# Side-chain replacements in a minibinder against a Streptomyces carrier domain-containing protein

Target sequence: MTHNLPEPAADLLRAILEALDIPHPATVGDSEVHARVLADRVMHTVVALHGVLDEGVTRHLGIEWTTAHLRERLAEHPPTGYRTAGIPRPGGERP

Starting binder sequence: MKKIIKNKIKKLLKLLYKLLIELSGENHEVIRAIFQPIVNNEDDPSPDDAIDGFVQFLKILLKILGLDDDDD

A model of the two together, with the target as the first chain:
Amino acid sequence: MTHNLPEPAADLLRAILEALDIPHPATVGDSEVHARVLADRVMHTVVALHGVLDEGVTRHLGIEWTTAHLRERLAEHPPTGYRTAGIPRPGGERP
Amino acid sequence: MKKIIKNKIKKLLKLLYKLLIELSGENHEVIRAIFQPIVNNEDDPSPDDAIDGFVQFLKILLKILGLDDDDD
Repeated sequence: MTHNLPEPAADLLRAILEALDIPHPATVGDSEVHARVLADRVMHTVVALHGVLDEGVTRHLGIEWTTAHLRERLAEHPPTGYRTAGIPRPGGERP
Repeated sequence: MKKIIKNKIKKLLKLLYKLLIELSGENHEVIRAIFQPIVNNEDDPSPDDAIDGFVQFLKILLKILGLDDDDD
């Protein structure tokens, strides 16, 4: 009887995936920057999850607001500033 | 990196578990079976490996949820 996941909930899960699915660092030196970027993105994801699970003060704003807010916070911590393993500069070098 | 990120990942995993249980409703036993060993078996795993595993799981989950049929 249950239909598939409503689109707003699916979009939240996609935003969480965006937060976590970032390129791996190429070297040990890149690993430290990568770890900082990932930690910040994880923290914002935790805040978003609290917001939708009746544990955050923004719960009443709904999943769509929370998803947009998470994406805005992720944009503040882009997966940049480190070299990525085996990737010859995708996307970031478009003239 | 490693200790601070591990703590944040553990918190993330617990909240993800709660979210998926809320969203799945009827299938929470499967979600519990997948997540409980990961949450409970915290040796000193690489944070990158843990994240990679959940990224792959989420990708599969989104495909299932986006392709879901009315087969209740």

The target is a carrier domain-containing protein from Streptomyces, possibly just one domain of it, and the site is largely helical and hydrophobic. Helix 1 of the 72-residue binder lies along target Ala35, Val42, Val46, Leu49 and Leu53. Helix 3 covers target Leu13, Leu17 and Leu20, with polar contacts to Asp21 and His24.

All structures and binding outcomes here are computed rather than measured. Each variant is built on and compared with the best design so far, called the template.

## Mid-helix 1 and the C-terminal end

The L15F variant is predicted to be less able to bind the target. Binder Leu15 sits among target Val46, Leu49, His50 and Leu53. With phenylalanine, the binder cannot be placed reliably, so crowding by the rigid ring is only a possible explanation. The starting design remains the template.

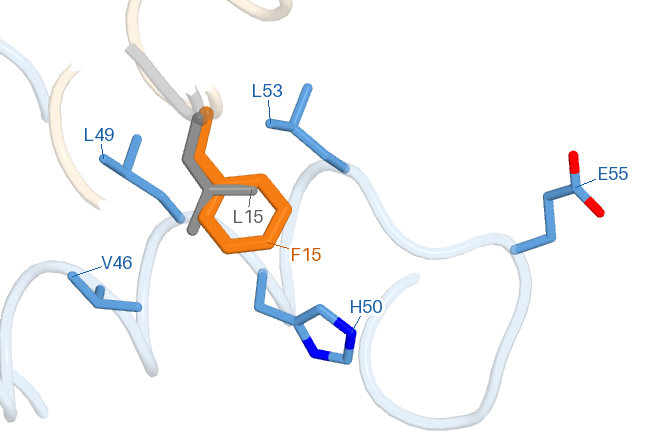
L15F beside target Val46, Leu49, His50 and Leu53, with the old side chain gray, the new one orange and target residues blue. The close-ups each come from a single predicted structure, whose polar contacts are dashed; some don't hold up in repeat predictions, and the text doesn't count them.

Following L65F/D68M, predicted affinity stays about level with the template. Binder position 65 rests against target Leu5 with either side chain, while Met68 only grazes target Leu17 from a loop where aspartate has no stable contact. The added hydrophobic surface apparently finds little to cover, and neither replacement is kept.

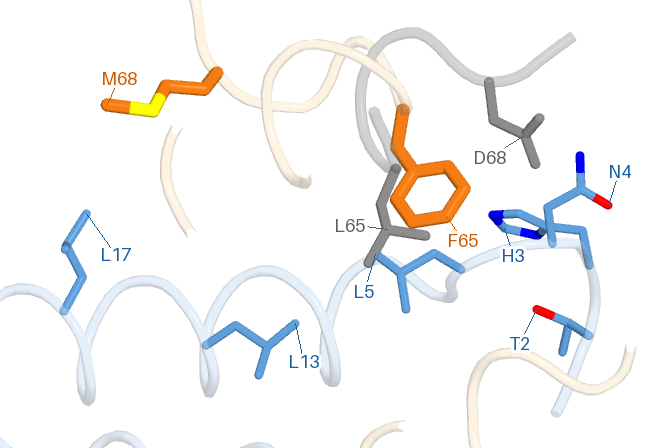
L65F/D68M near target His3, Leu5, Leu13 and Leu17.

K11Q/L15G weakens predicted binding. Binder Gln11 only brushes target Val46, where lysine packs, and Gly15 retains just traces of leucine's contacts, at target Leu49 and Leu53. Lost packing probably outweighs a new salt bridge between binder Glu22 and target Arg59, though the two replacements cannot be separated. Both are dropped.

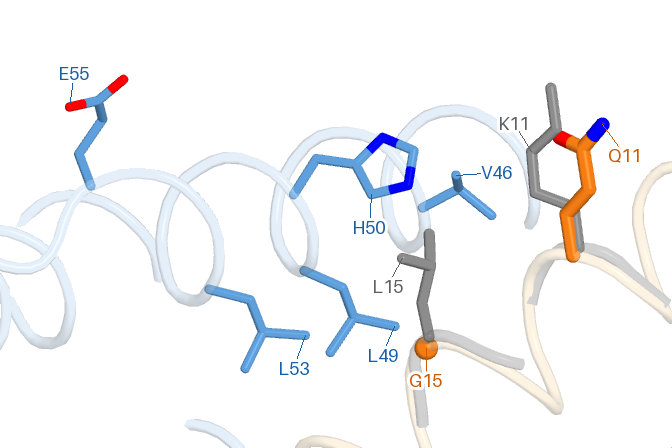
K11Q/L15G facing target Val46, Leu49, His50 and Leu53.

Swapping in L15Q is expected to give a stronger binder. Binder Gln15 gives up leucine's contact with target His50 but still lies against Val46, Leu49 and Leu53, and it adds a hydrogen bond to the Val46 backbone. Glutamine plausibly suits this spot because its methylenes pack while its amide reaches a polar partner. Farther away, binder Lys2 gains a hydrogen bond to target Ser31. This variant becomes the template.

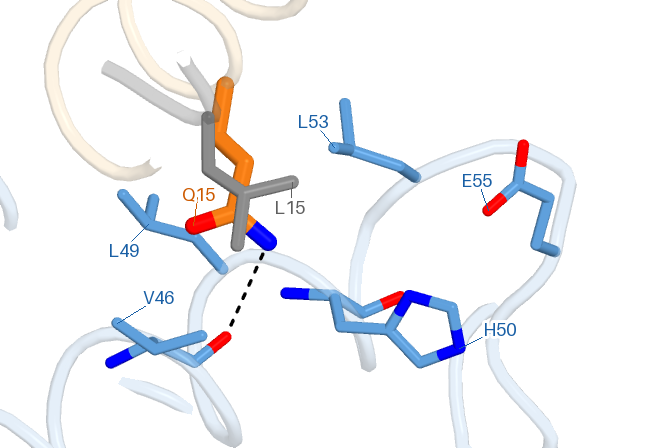
L15Q among target Val46, Leu49, His50 and Leu53.

In the D68M variant, modelled recognition of the target is essentially unchanged. Binder Met68 now settles against target Leu17, whereas Asp68 has no lasting partner. A contact from a presumably mobile tail may be worth little, and the template keeps aspartate.

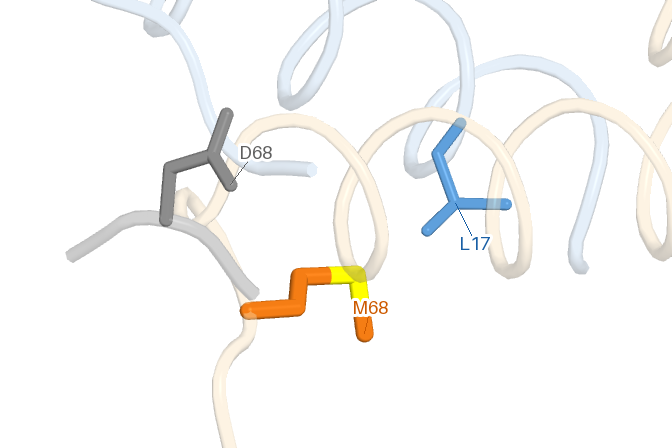
D68M near target Leu17, with the old binder overlaid on the new pose.

## Along helix 1, with the tail

The I5G/D68H variant is predicted to be far less able to bind. Binder Ile5 covers target Ala35, Leu38 and Ala39; glycine holds none of them, although binder Ile4 picks up the latter two. Binder Met1 also loses its packing, and His68 merely skims target Thr2. Glycine removes a side chain and tends to destabilize helices, making it the likelier cause, but it is not tested alone. Neither replacement is kept.

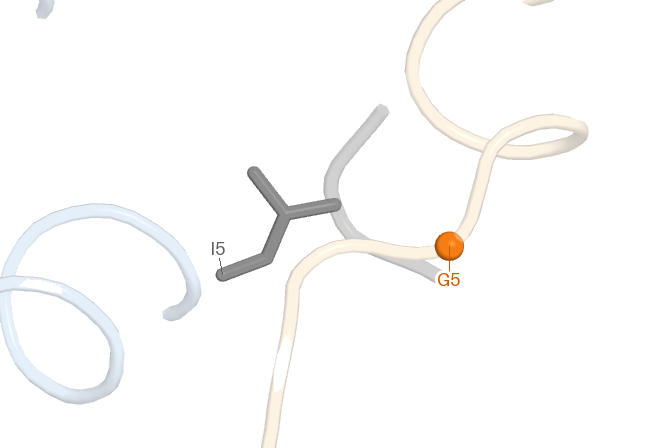
I5G with the old binder overlaid on the new pose and no target residue near enough to draw.

Computed affinity decreases following I5L. Binder Leu5 still meets target Leu38 and Ala39 but trades Ala35 for Val42. Binder Met1 loses contacts, and the bridge from binder Glu22 to target Arg59 disappears. Since the two side chains match in size, shape seems to matter here. Ile5 stays.

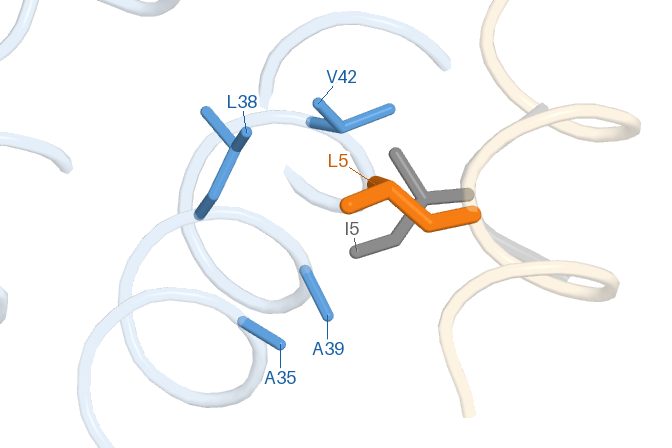
I5L against target Ala35, Leu38, Ala39 and Val42.

K18M/D69E has no clear effect on predicted binding. Binder Met18 leans on target Leu53 as lysine does, and position 69 stays unengaged. Binder Leu19, Glu22 and Leu23 gain contact with target Val57, perhaps offsetting the lost salt bridge to target Arg59. The template is unchanged.

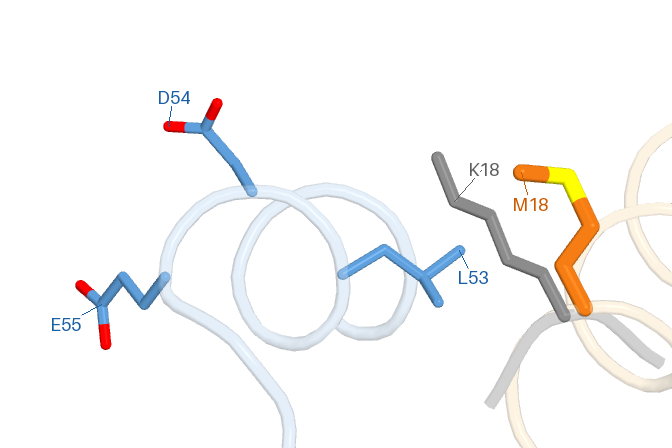
K18M beside target Leu53, Asp54 and Glu55.

Swapping in K11R/L12I is expected to make the binder stronger. Binder Arg11 keeps lysine's contact with target Val46, while Ile12 retains target Thr45 and Val46 and also reaches Leu49. Binder Asp52 adds packing against target His24. A closer fit of the branched isoleucine is one possible reason, but neither replacement can be credited alone. Both enter the template.

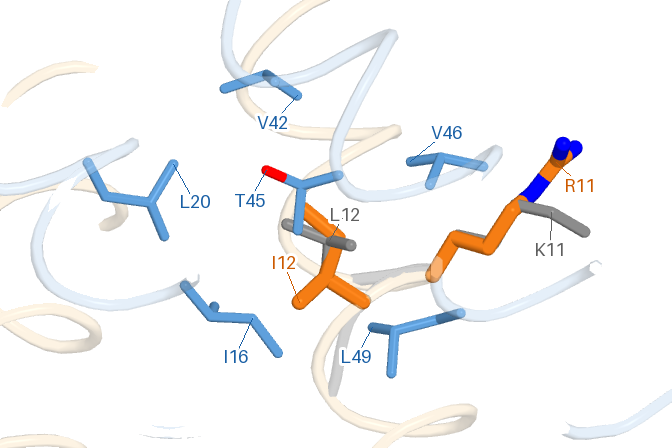
K11R/L12I with target Val42, Thr45, Val46 and Leu49.

In the L16V/L20F variant, predicted recognition is about the same. Binder Val16 adds target Leu49 to the existing Leu13 contact, and binder Phe20 adds target Leu13 to Leu5. The hydrogen bond from binder Lys2 to target Ser31 is lost. Shrinking one side chain and enlarging its neighbour may simply redistribute packing, and both leucines stay.

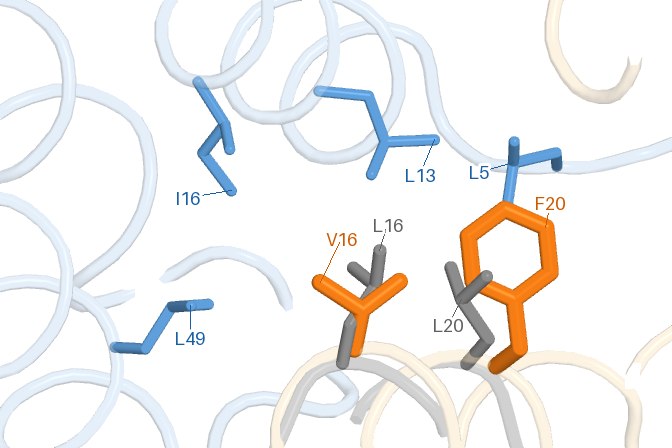
L16V/L20F near target Leu5, Leu13, Ile16 and Leu49.

The M1S/L19F variant is predicted to be better able to bind. Binder Leu19 touches target Val52 and Leu53, whereas Phe19 also reaches Ala9, Leu12, Val57 and Ile63, spanning a hydrophobic pocket formed by distant parts of the target chain. Binder Ser1 gives up methionine's contacts with target Ala35 and Arg36. The ring is the likelier source of the gain, although no variant isolates it. Both replacements are carried forward.

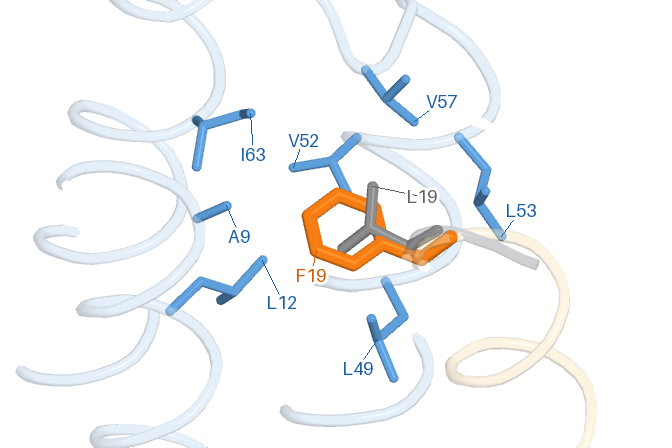
L19F among target Ala9, Leu12, Val52, Leu53, Val57 and Ile63.

Following I5T/L67V, computed affinity falls sharply. In the template, binder Ile5 covers target Ala35, Leu38 and Ala39, while binder Leu67 touches target Ala10 and makes a backbone hydrogen bond to Arg14. The variant yields no trustworthy arrangement, so its contacts cannot explain the fall. Threonine keeps isoleucine's branching but may be too small and polar for that patch. The pair is discarded.

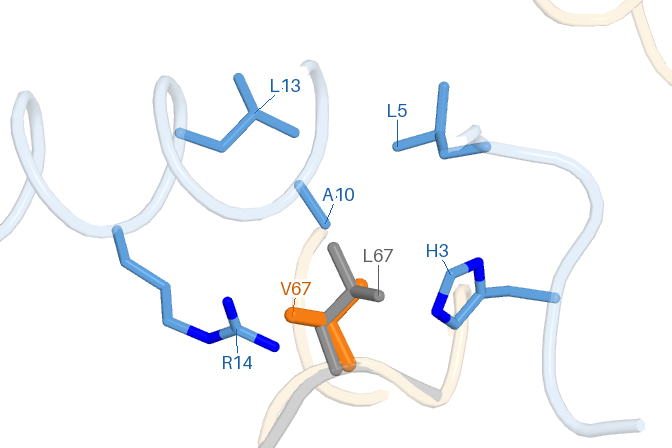
L67V near target Leu5, Ala10, Leu13 and Arg14.

## The end of helix 1, helix 3 and the following loop

F19W/V55K greatly weakens predicted binding. Binder Trp19 stays in the pocket but exchanges target Val57 for Leu13. Binder Lys55 keeps valine's contacts with target Leu20 and Asp21 and adds a salt bridge to the latter. Meanwhile, binder Lys2 loses target Ser31 and Ala35, and binder Gln15 loses its packing against target Val46. The larger ring may displace helix 1, or lysine may be costly beside a hydrophobic surface. Neither is kept.

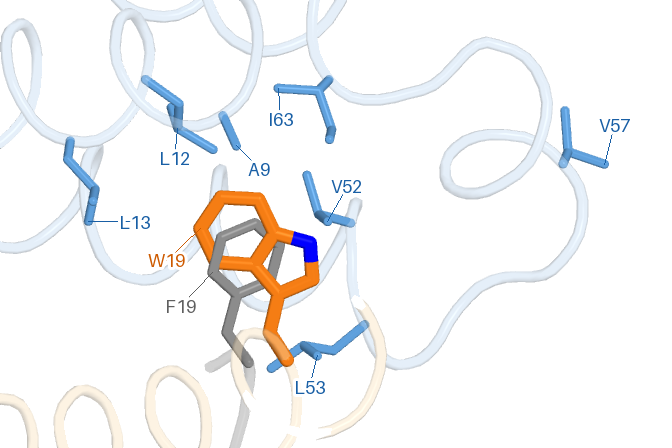
F19W among target Ala9, Leu12, Leu13, Val52, Leu53, Val57 and Ile63.

Swapping in L23W/D52I is expected to leave an about equally good binder. Binder position 23 moves from target Leu5 and Val57 to Pro6, Ala9 and Ile63, and binder Phe19 and Glu22 also lose Val57. Binder Ile52 still touches target His24 but cannot make aspartate's hydrogen bond. Gains and losses may cancel, and the template stands.

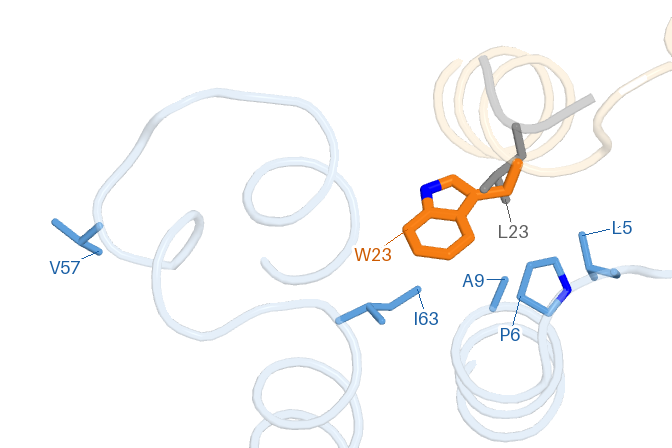
L23W beside target Leu5, Pro6, Ala9, Val57 and Ile63.

In the F54I variant, modelled recognition is poorer. Both side chains contact target Leu20, so the local contacts do not explain the result. Binder Lys2 loses target Ser31 and Ala35, and binder Ile5 loses target Leu38, despite gains elsewhere. The ring may help position the binder's helices, and Phe54 is retained.

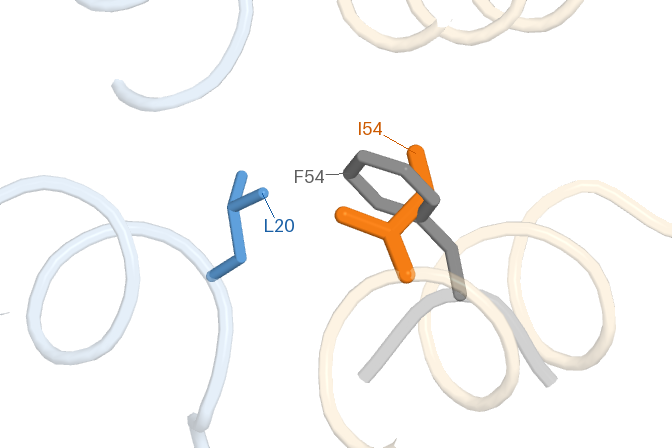
F54I next to target Leu20.

The L67V variant is predicted to be about as able to bind as the template. Binder Val67 keeps the contact with target Ala10 and rests against Arg14 in place of the backbone hydrogen bond. This tolerance points to I5T as the main liability in I5T/L67V, unless the two interact. Leu67 stays.

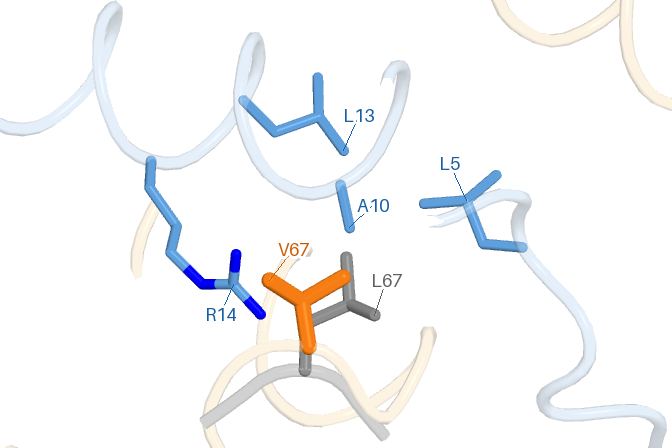
L67V with target Leu5, Ala10, Leu13 and Arg14.

## The whole interface

The best design carries M1S/K11R/L12I/L15Q/L19F and is predicted to bind far better than the starting design, with a confidently modelled interface.

Final binder sequence: SKKIIKNKIKRILKQLYKFLIELSGENHEVIRAIFQPIVNNEDDPSPDDAIDGFVQFLKILLKILGLDDDDD

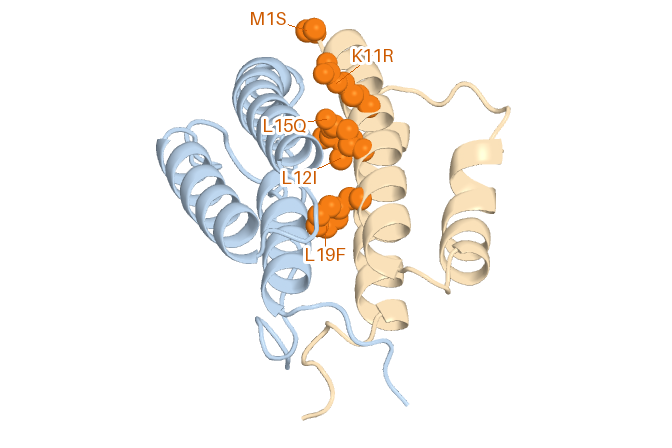
The final complex, with the target pale blue, the binder pale orange and side chains that differ from the start as orange spheres.

The predictions favor a binder whose helix 1 closely matches the target's hydrophobic surface. That means isoleucine at binder position 5 over target Ala35, Leu38 and Ala39, and glutamine at 15 to combine packing with a hydrogen bond to the target Val46 backbone. They also favor binder Phe19 in the pocket between target Ala9, Leu12, Val52 and Ile63, and binder Arg11 with Ile12 around target Val46, though this evidence comes from paired replacements.

On helix 3, the favored design keeps Phe54 and the aliphatic Val55, Leu58 and Leu62 over target Leu13, Leu17 and Leu20. Binder Asp52 and Lys59 supply polar partners for target His24 and Asp21.

The predictions argue against leucine at binder position 5, and probably glycine or threonine there too. They also disfavor phenylalanine at 15, isoleucine at 54, and the pairs K11Q/L15G and F19W/V55K. Extra hydrophobic surface near the binder's C-terminus brings no predicted gain, so side-chain fit appears to count for more than hydrophobicity alone.